A glutamate juts from a helix of our target, a CRM domain-containing protein from Amylolactobacillus, its negative charge set among small hydrophobic side chains. What should a nanobody bring to a surface like this?

The target sequence: MLNGKQKRYLRSLAMKQRATMQVGKAGITEAVIKQLQNEIEKNELLKISLLQNTVVEPAEVQVEIQATDATIEFVQKIGRNMVFYKRATEPKNRNISAHVGKLK

The starting nanobody: QVQLVESGGGLVQPGRSLRLSCAASGYRGTIAYMAWYRQAPGKQRELVASITILGKTKYADSVKGRFTISRDNGKNTVYLQMNSLKPEDTAVYYCNVVVGKYWGQGTQVTVSS

Co-folded model of the target and the binder:
């Protein structure tokens, strides 16, 4: 579980990112979940955009994502963007989590 | 306006089964999150089971193996198959759709000799 300092660090990184995934009219699909799993494993920090034409509420997005992988942590919601974090399972991808682990 | 209609409750003997259903109307599109909660007298409302639009389920430990949640996405309807009922399952069962937002009026389930 992330502490307050770790969350602040992740939020600061996320402010600099563009959303790399979108949730639109089709809502949460298996394709969306597969793309999320691949991207969050590679990059550890993921920002997704909820397009105006989606009917899915932010809480439902979070529930679906965490039901798929309970180790994915919700970091914040900024307007229509949601930010998630997961420590990568492959050591070569642990760039962000290497620093997160040093924050107490 | 979203309306939830629960059905399937009743009085049954221990070891018997009931099937609850909850149909949502007035919601635009397919509801992503659907769940059953229950509340026994004097206790807090607790999650019994939930199901996401992709079919991922979660169960309270006390009902695992006995209860099965399912859904019909085309009808925005969620079901709870309750097998091997115990007196401890006695409660008002509420359906919830859209994570904590819309709630049914509740249906009483009583398991008693």
């Amino acid at each position: 579980m992330l502490n307050g300092k770790q969350k602040r660090y992740l939020r600061s990184l996320a402010m600099k990112q563009r959303a790399t995934m979108q949730v639109g009219k089709a809502g949460i699909t298996e394709a969306v979940i597969k793309q999320l799993q691949n991207e969050i494993e590679k990059n550890e920090l993921l920002k997704i955009s909820l397009l105006q034409n989606t009917v899915v509420e932010p809480a439902e997005v979070q529930v679906e994502i965490q039901a798929t992988d309970a180790t994915i942590e919700f970091v914040q919601k900024i307007g229509r963007n949601m930010v998630f974090y997961k420590r990568a399972t492959e050591p070569k991808n642990r760039n962000i989590s290497a620093h997160v682990g040093k924050l107490k | 306006q979203v309306q939830l209609v629960e059905s399937g409750g009743g009085l049954v003997q221990p070891g018997r089964s009931l099937r609850l259903s909850c149909a949502a109307s007035g919601y635009r599109g397919t509801i992503a999150y659907m769940a059953w909660y229950r509340q026994a007298p004097g206790k807090q409302r607790e999650l019994v089971a939930s199901i996401t639009i992709l079919g991922k389920t979660k169960y309270a430990d006390s009902v695992k193996g006995r209860f099965t949640i399912s859904r019909d996405n085309g009808k925005n309807t969620v079901y709870l198959q309750m097998n091997s009922l115990k007196p401890e399952d006695t409660a008002v069962y509420y359906c919830n759709v859209v994570v904590g937002k819309y709630w049914g009026q509740g249906t009483q389930v009583t398991v008693s000799s």

All the structures and binding changes here come from computation, and none from the lab. Residues are numbered sequentially along each chain, not by an antibody scheme. Every mutation is in the binder, and every mutant is built on and compared with the baseline, the best design so far. We begin with a nanobody that the prediction cannot place on the target with confidence.

True or false: with Val98Arg+Val99Lys, the binder is predicted to bind less well than the baseline. False; predicted binding is far better, and this mutant becomes the baseline. Both positions lie in CDR3. In the pose that now emerges, Arg98 forms a salt bridge with target Glu60, while Lys99 finds no lasting partner. Pairing opposite charges is the likely explanation, though the two mutations arrive together.

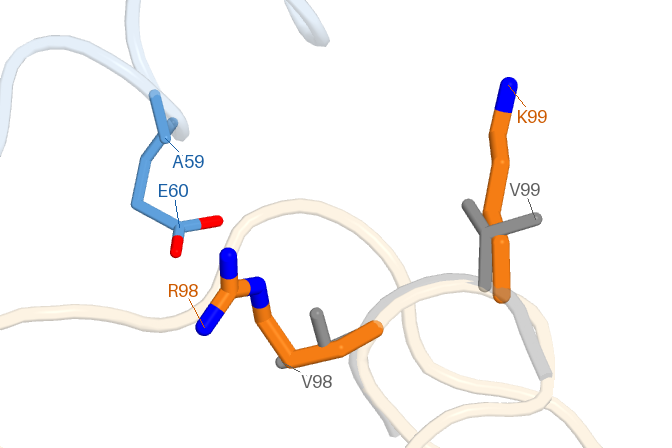
Val98Arg+Val99Lys near target Ala59 and Glu60, the old binder overlaid on the new pose, with old side chains gray, new ones orange and target residues blue. Only one of the repeated predictions is pictured each time, with dashes for its possible hydrogen bonds; only those that persist from model to model count as bonds in the text.

Does Gly29Trp+Tyr33His+Arg98Gly outperform the baseline in predicted binding? No, it underperforms badly, and the pose becomes uncertain. In CDR1, Gly29 only grazes target Val55, and Tyr33 only grazes target Glu60 and Val63. Glycine at 98 removes the salt bridge, an obvious suspect, but three simultaneous changes give no verdict on any one.

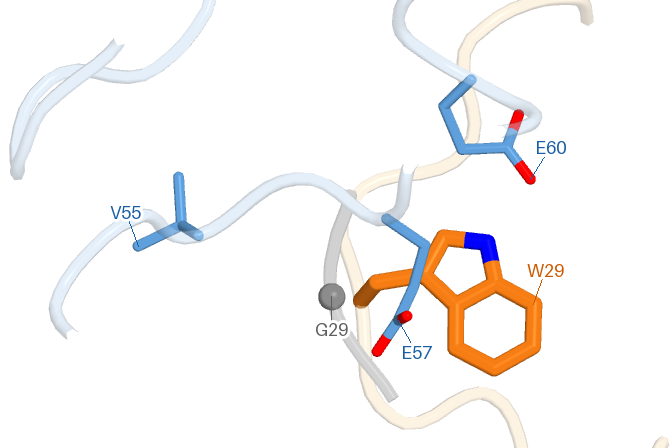
Gly29Trp overlaid on the baseline pose, with target Val55, Glu57 and Glu60.

Would Ile31His be expected to raise or lower binding? Lower it, most likely, and by a lot. Ile31 in CDR1 merely brushes target Glu60, yet with histidine there the binder has no reliable placement. So light a contact does not explain the loss; perhaps the hydrophobic side chain helps shape the loop.

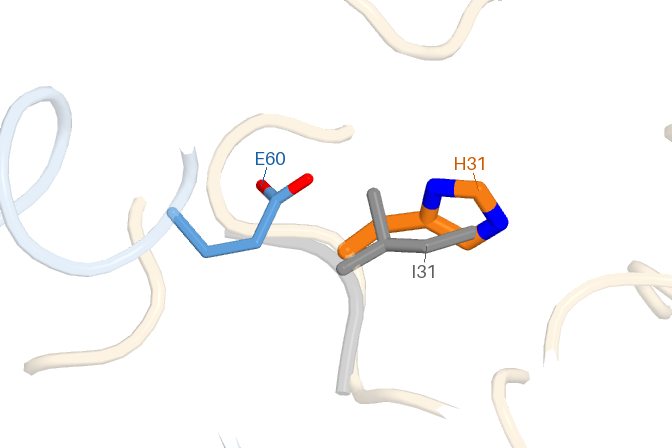
Ile31His overlaid on the baseline pose beside target Glu60.

Is there any binding benefit from Tyr33His+Lys56Thr+Lys99Val? Yes, a clear predicted benefit, and we carry all three forward. The pose shifts. Where tyrosine made only glancing contact, His33 rests against target Val63 and hydrogen-bonds through its backbone to target Glu64. Thr56 in CDR2 lies against target Thr68, as the lysine did, and the restored Val99 supplies a nonpolar surface against target Glu60 and Val63.

Elsewhere, binder Ala32 settles against target Ile28 and Glu64, and binder Thr52 against that same glutamate. Binder Tyr27 gives up its hydrogen bond and packing with target Glu60, and binder Thr30 its backbone bond with target Val55. Smaller side chains may let the loops sit closer to the helix, but this mutant cannot apportion the credit.

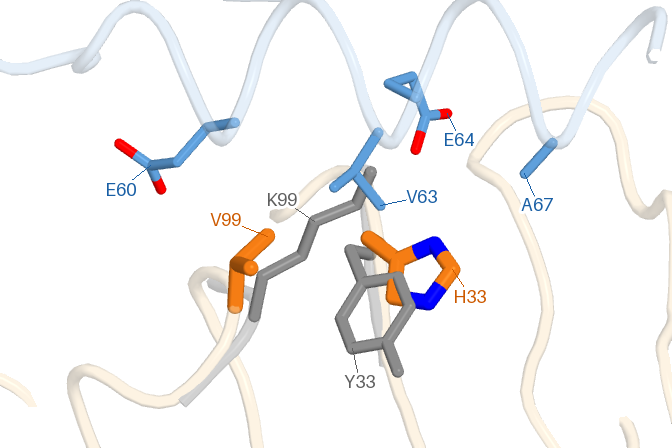
Tyr33His and Lys99Val with target Glu60, Val63, Glu64 and Ala67, the old binder overlaid on the new pose.

Does Thr52His+Thr56Tyr+Arg98Asn show enhanced affinity over this baseline? No, predicted affinity is greatly diminished, and no dependable pose remains. In CDR2, Thr52 fits against target Glu64 and Ala67, and Thr56 against target Thr68, so rings may crowd that helix. Arg98 by now lies along target Glu60, pairs with its charge and hydrogen-bonds to the backbone of target Val55. Short, neutral asparagine is unlikely to do all that.

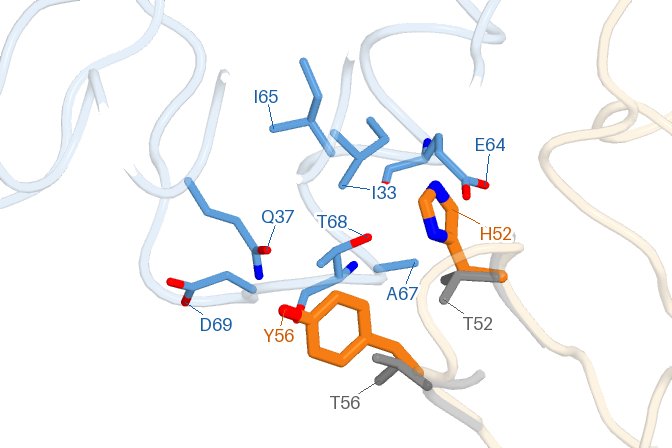
Thr52His and Thr56Tyr overlaid on the baseline pose, with target residues including Glu64, Ala67 and Thr68.

Should we expect His33Tyr to leave binding intact, or change it? Change it, much for the worse, in the prediction. Tyrosine keeps the contact with target Val63, but its backbone bonds to target Glu60 instead of Glu64. CDR2 loses contacts too: binder Thr52 with target Ala67, binder Ile53 with target Glu64, and binder Leu54 with target Lys34. This single reversion shows that histidine matters here, probably because its smaller ring lets both loops seat properly.

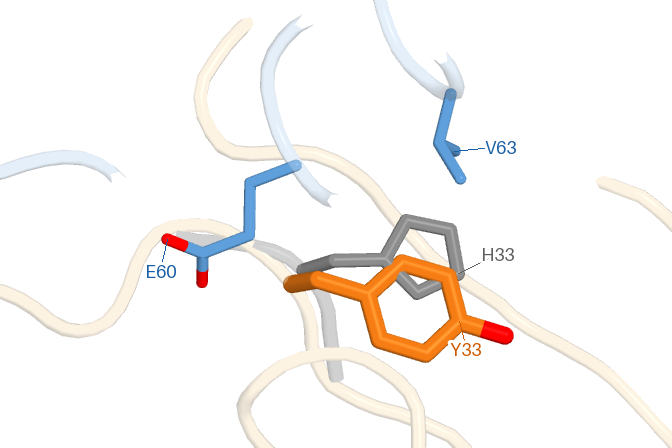
His33Tyr with target Glu60 and Val63, the old binder overlaid on the new pose.

True or false: with Arg98Leu, the binder is predicted to bind less well than the baseline. True, far less well, and it no longer docks convincingly. Leucine offers hydrocarbon for packing, but neither a charge for target Glu60 nor a side-chain donor for the backbone of target Val55. With the position changed alone, we can infer that arginine's polar tip is important.

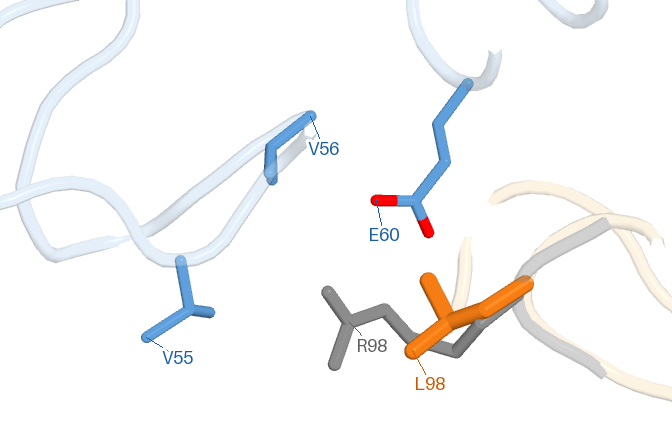
Arg98Leu overlaid on the baseline pose, with target Val55, Val56 and Glu60.

Does Thr30Ile outperform the baseline? No, its computed binding falls far short. Either side chain at this CDR1 position only skims target Ile28, so the added hydrophobicity buys no real packing. Binder Thr52 loses its contact with target Ala67, but that hardly accounts for so large a drop.

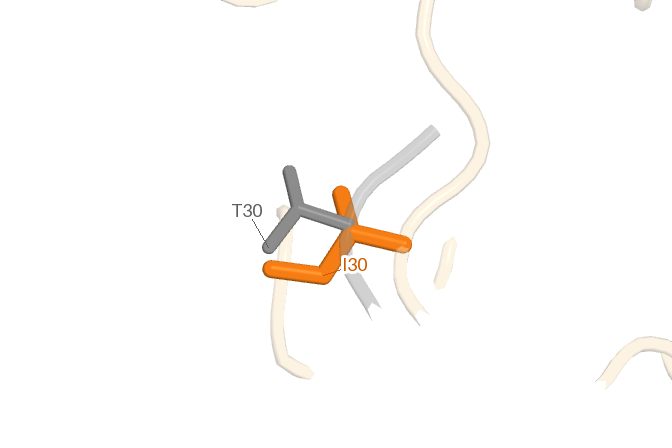
Thr30Ile, with no target residue near enough to be drawn.

Would Ala32Phe+Ile53Asn+Lys101Tyr be expected to raise or lower binding? Lower it sharply, most likely; the prediction cannot settle on a pose. Ala32 in CDR1 nestles against target Ile28 and Glu64, where a phenyl ring may not fit. Ile53 in CDR2 lies against target Thr29, Glu30 and Glu64, with a backbone hydrogen bond to the last, and asparagine offers less nonpolar surface. Tyrosine cannot keep the salt bridge from Lys101 in CDR3 to target Glu57. Any of these could contribute.

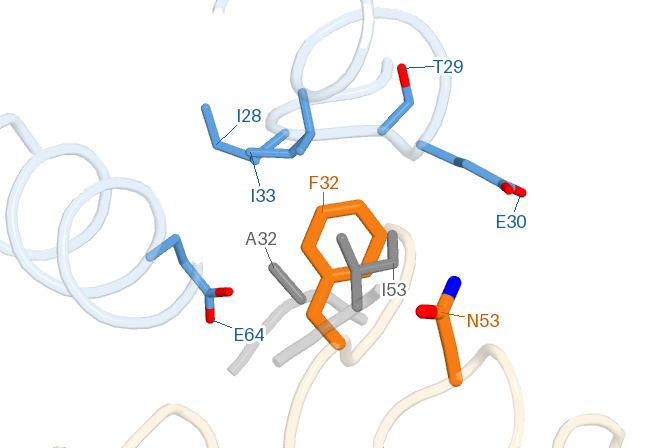
Ala32Phe and Ile53Asn with target Ile28, Thr29, Glu30, Ile33 and Glu64.

Is there any binding benefit from His33Tyr+Thr56Pro? None; the pair is a large predicted liability. The backbone of Tyr33 again turns to target Glu60, and Pro56 meets target Ala67 where threonine met target Thr68. Binder Arg98 gains a salt bridge to target Glu57, and binder Tyr27 a hydrogen bond to the backbone of target Val55. But binder Ala32, Thr52 and Ile53 part from target Ile28, Ala67 and Thr29, respectively. The new polar contacts apparently cannot repay the lost fit.

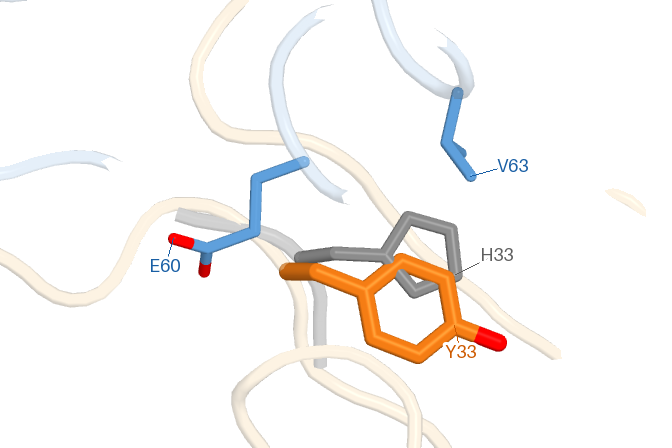
His33Tyr beside target Glu60 and Val63, the old binder overlaid on the new pose.

Does His33Tyr+Thr52His show enhanced affinity? No, modelled affinity is much diminished, and the placement is unreliable. Both mutations enlarge side chains that face one stretch of target helix, His33 at target Val63 and Glu64, and Thr52 at target Glu64 and Ala67. Crowding is plausible, but the tyrosine is costly by itself, so we learn little about position 52.

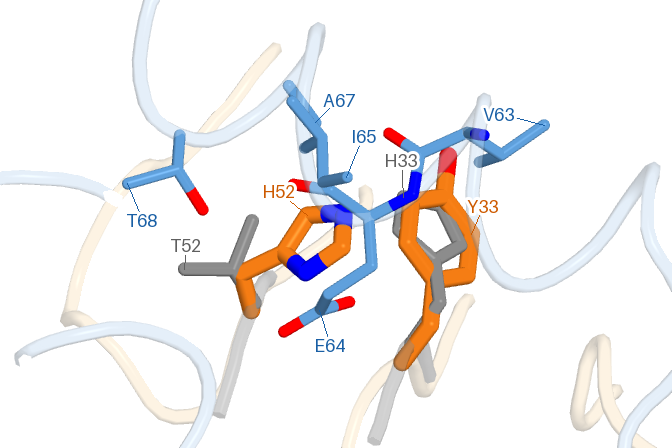
His33Tyr+Thr52His overlaid on the baseline pose, with target residues including Val63, Glu64 and Ala67.

Should we expect His33Tyr+Ile53Gly to leave binding intact, or change it? Change it for the worse, by a plain predicted margin. The pose shifts, with Tyr33 against target Glu60 and Val63. Gly53 keeps the backbone bond to target Glu64, which needs no side chain, but loses isoleucine's packing. Binder Thr52 gains a hydrogen bond to target Glu64 while leaving target Ala67, and binder Leu54 reaches target Thr29. Binder Ala32 trades target Ile28 and Glu64 for Glu60. The drop is milder than with tyrosine alone, so glycine may give the loops room to adjust.

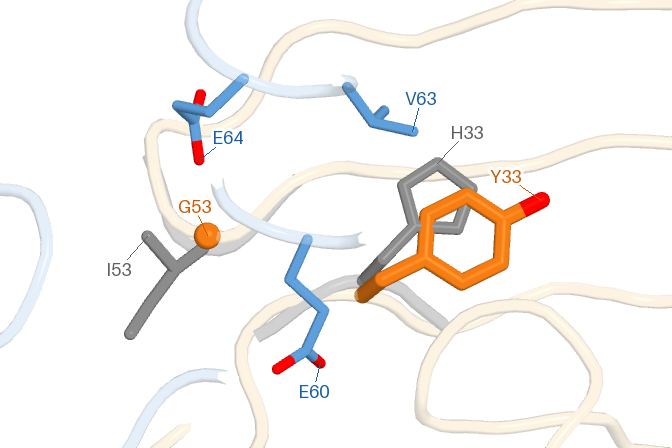
His33Tyr+Ile53Gly with target Glu60, Val63 and Glu64, the old binder overlaid on the new pose.

True or false: with Ala32Val+His33Tyr+Lys101Glu, the binder is predicted to bind less well than the baseline. True, and by a wide margin, with no trustworthy pose. Besides the tyrosine, valine adds branching where alanine fits against target Ile28 and Glu64. Glutamate at 101 puts a like charge where lysine paired with target Glu57. Crowding and repulsion are both reasonable guesses, and neither is isolated.

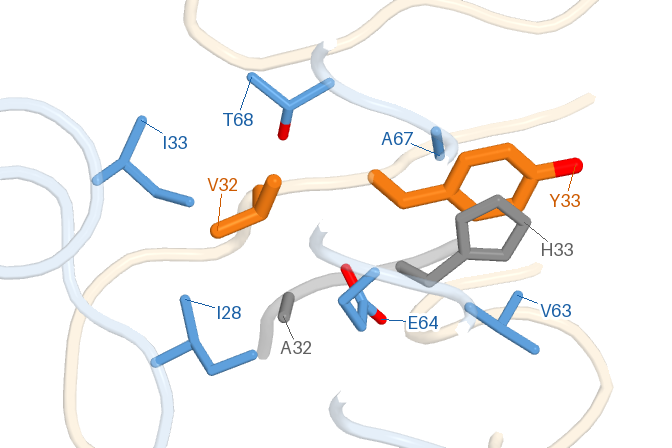
Ala32Val and His33Tyr with target residues including Ile28, Val63 and Glu64.

Does His33Glu+Arg98Gln outperform the baseline? No, it is predicted to do far worse, and its position on the target is unresolved. Glu33 brings negative charge to where histidine meets target Val63 and Glu64, while glutamine removes the positive partner of target Glu60. Both changes seem ill suited to an acidic helix.

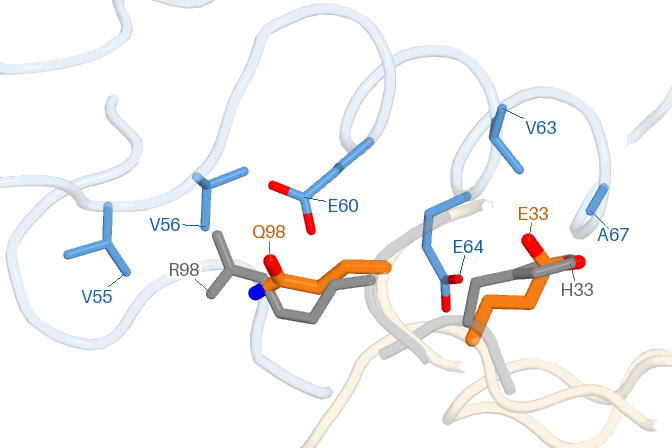
His33Glu+Arg98Gln overlaid on the baseline pose, with target residues including Glu60, Val63 and Glu64.

Would Tyr27Phe+Ile53Pro+Leu54Ser be expected to raise or lower binding? Lower it greatly, most likely, as no firm pose survives. Tyr27 in CDR1 has only a faint contact with target Val56, so the CDR2 changes look more suspect. Proline lacks the backbone NH with which Ile53 could bond to target Glu64. Serine gives up most of the surface that Leu54 lays against target Glu30, Ile33 and Lys34.

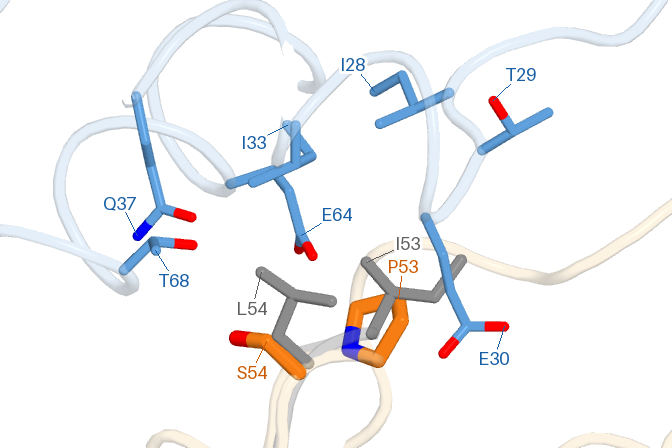
Ile53Pro and Leu54Ser with target residues including Thr29, Glu30, Ile33 and Glu64.

Is there any binding benefit from Gly29Trp? Yes, a clear predicted benefit, and this mutant becomes the baseline. Glycine has no steady contact, whereas tryptophan lies against Lys25 and Ala26 in a target loop and hydrogen-bonds to the backbone of that lysine. An indole suits the job, with a broad face and an NH donor. Binder His33 also adds a hydrogen bond to target Glu64, while binder Ile53 stops packing against that glutamate and binder Lys101 loses its salt bridge to target Glu57. Recall that this mutation once appeared in a losing trio, on another baseline and alongside the loss of Arg98: a combination can hide a useful member.

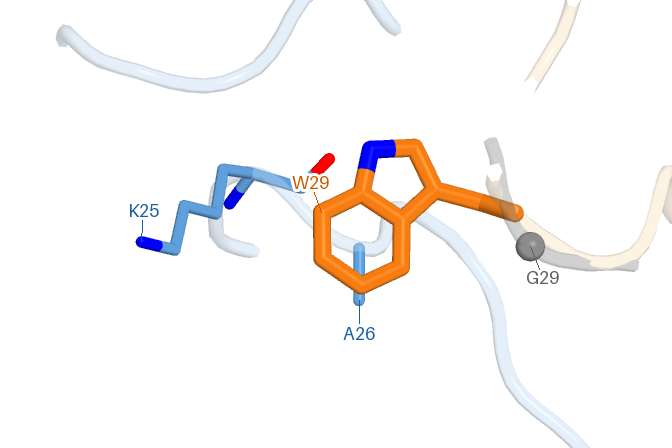
Gly29Trp with target Lys25 and Ala26.

Does Ala32Ser+Ile53Leu+Leu54Val show enhanced affinity over this baseline? No, predicted affinity falls steeply, and the docking becomes doubtful. The changes look conservative, yet serine puts a hydroxyl beside target Ile28, leucine moves the branch that meets target Thr29 and Glu30, and valine shortens the reach toward target Ile33 and Lys34. Exact shape seems to count, though we cannot say at which position.

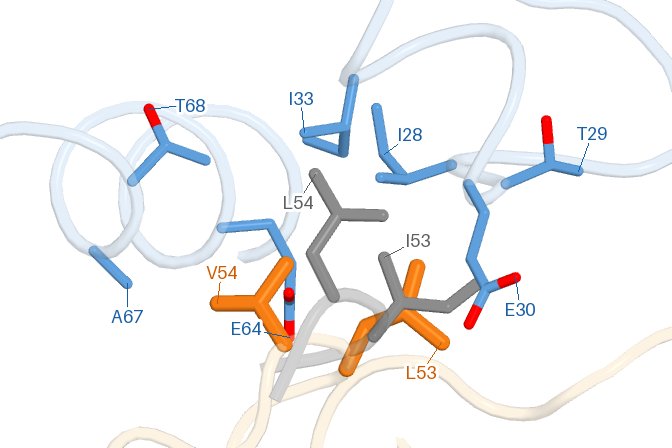
Ile53Leu and Leu54Val with target residues including Thr29, Glu30 and Ile33.

Should we expect Leu54Thr to leave binding intact, or change it? Change it, far for the worse, says the prediction, which yields no credible pose. Leucine covers target Ile33 and neighboring Glu30 and Lys34, whose side chains have nonpolar stems. Threonine is shorter and more polar. Serine and valine are also shorter, so reach is the likely common thread, though only threonine is tested alone.

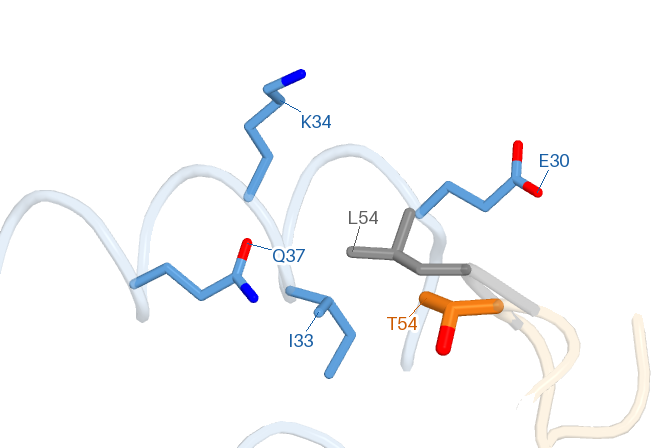
Leu54Thr with target Glu30, Ile33, Lys34 and Gln37.

True or false: with Arg98His, the binder is predicted to bind less well than the baseline. True, much less well, and confidence in the pose is gone. Histidine can donate a hydrogen bond, but it is shorter and mostly uncharged at neutral pH. It probably cannot both pair with target Glu60 and reach the backbone of target Val55.

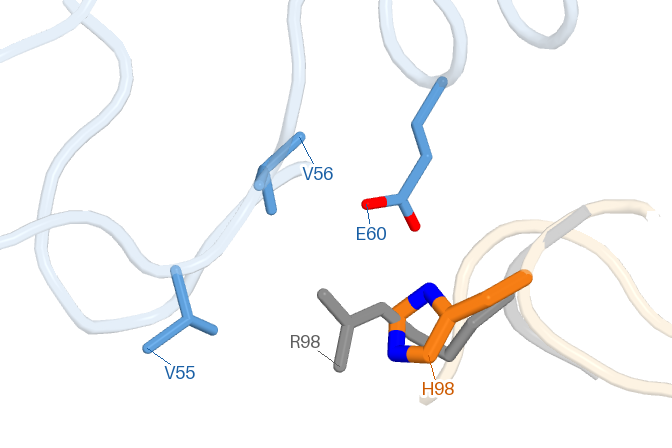
Arg98His overlaid on the baseline pose, with target Val55, Val56 and Glu60.

Which design comes out on top? It is the starting nanobody with Gly29Trp+Tyr33His+Lys56Thr+Val98Arg, with position 99 back at valine. Its predicted binding is far better than the start's, and its modelled interface is confident.

Its sequence: QVQLVESGGGLVQPGRSLRLSCAASGYRWTIAHMAWYRQAPGKQRELVASITILGTTKYADSVKGRFTISRDNGKNTVYLQMNSLKPEDTAVYYCNVRVGKYWGQGTQVTVSS

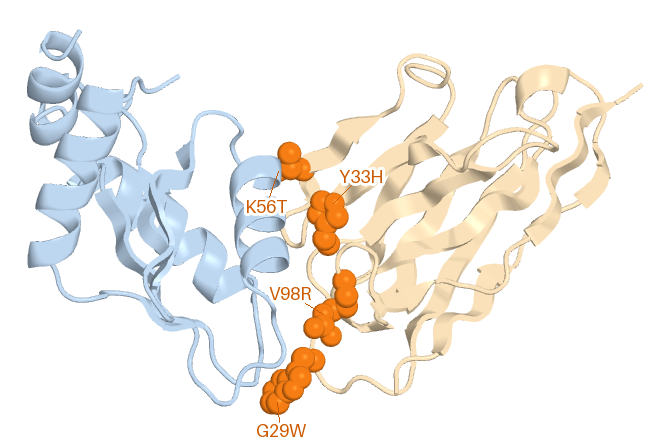
The whole final complex, target pale blue and binder pale orange, with side chains that differ from the start as orange spheres.

So what does this target want? The predictions favor a long, positively charged arginine at binder position 98, joining target Glu60 to the backbone of target Val55. They favor histidine at 33, against target Val63 and hydrogen-bonded to target Glu64, tryptophan at 29 for the target's Lys25 and Ala26, and a full-length leucine at 54 over target Ile33. Binder Ala32, Thr52, Thr56 and Val99 supply a compact fit along the target's helix from Glu60 to Thr68, and binder Ile53 adds nonpolar packing and a backbone bond to target Glu64, although none of these five is tested alone.

The predictions argue against replacing the binder's Arg98, shortening its Leu54 or returning tyrosine to 33, and, less certainly, against adding bulk or negative charge opposite the acidic helix. They also counsel care with binder Thr30 and Ile31, where the single changes tried are costly even though those residues make so little contact with the target.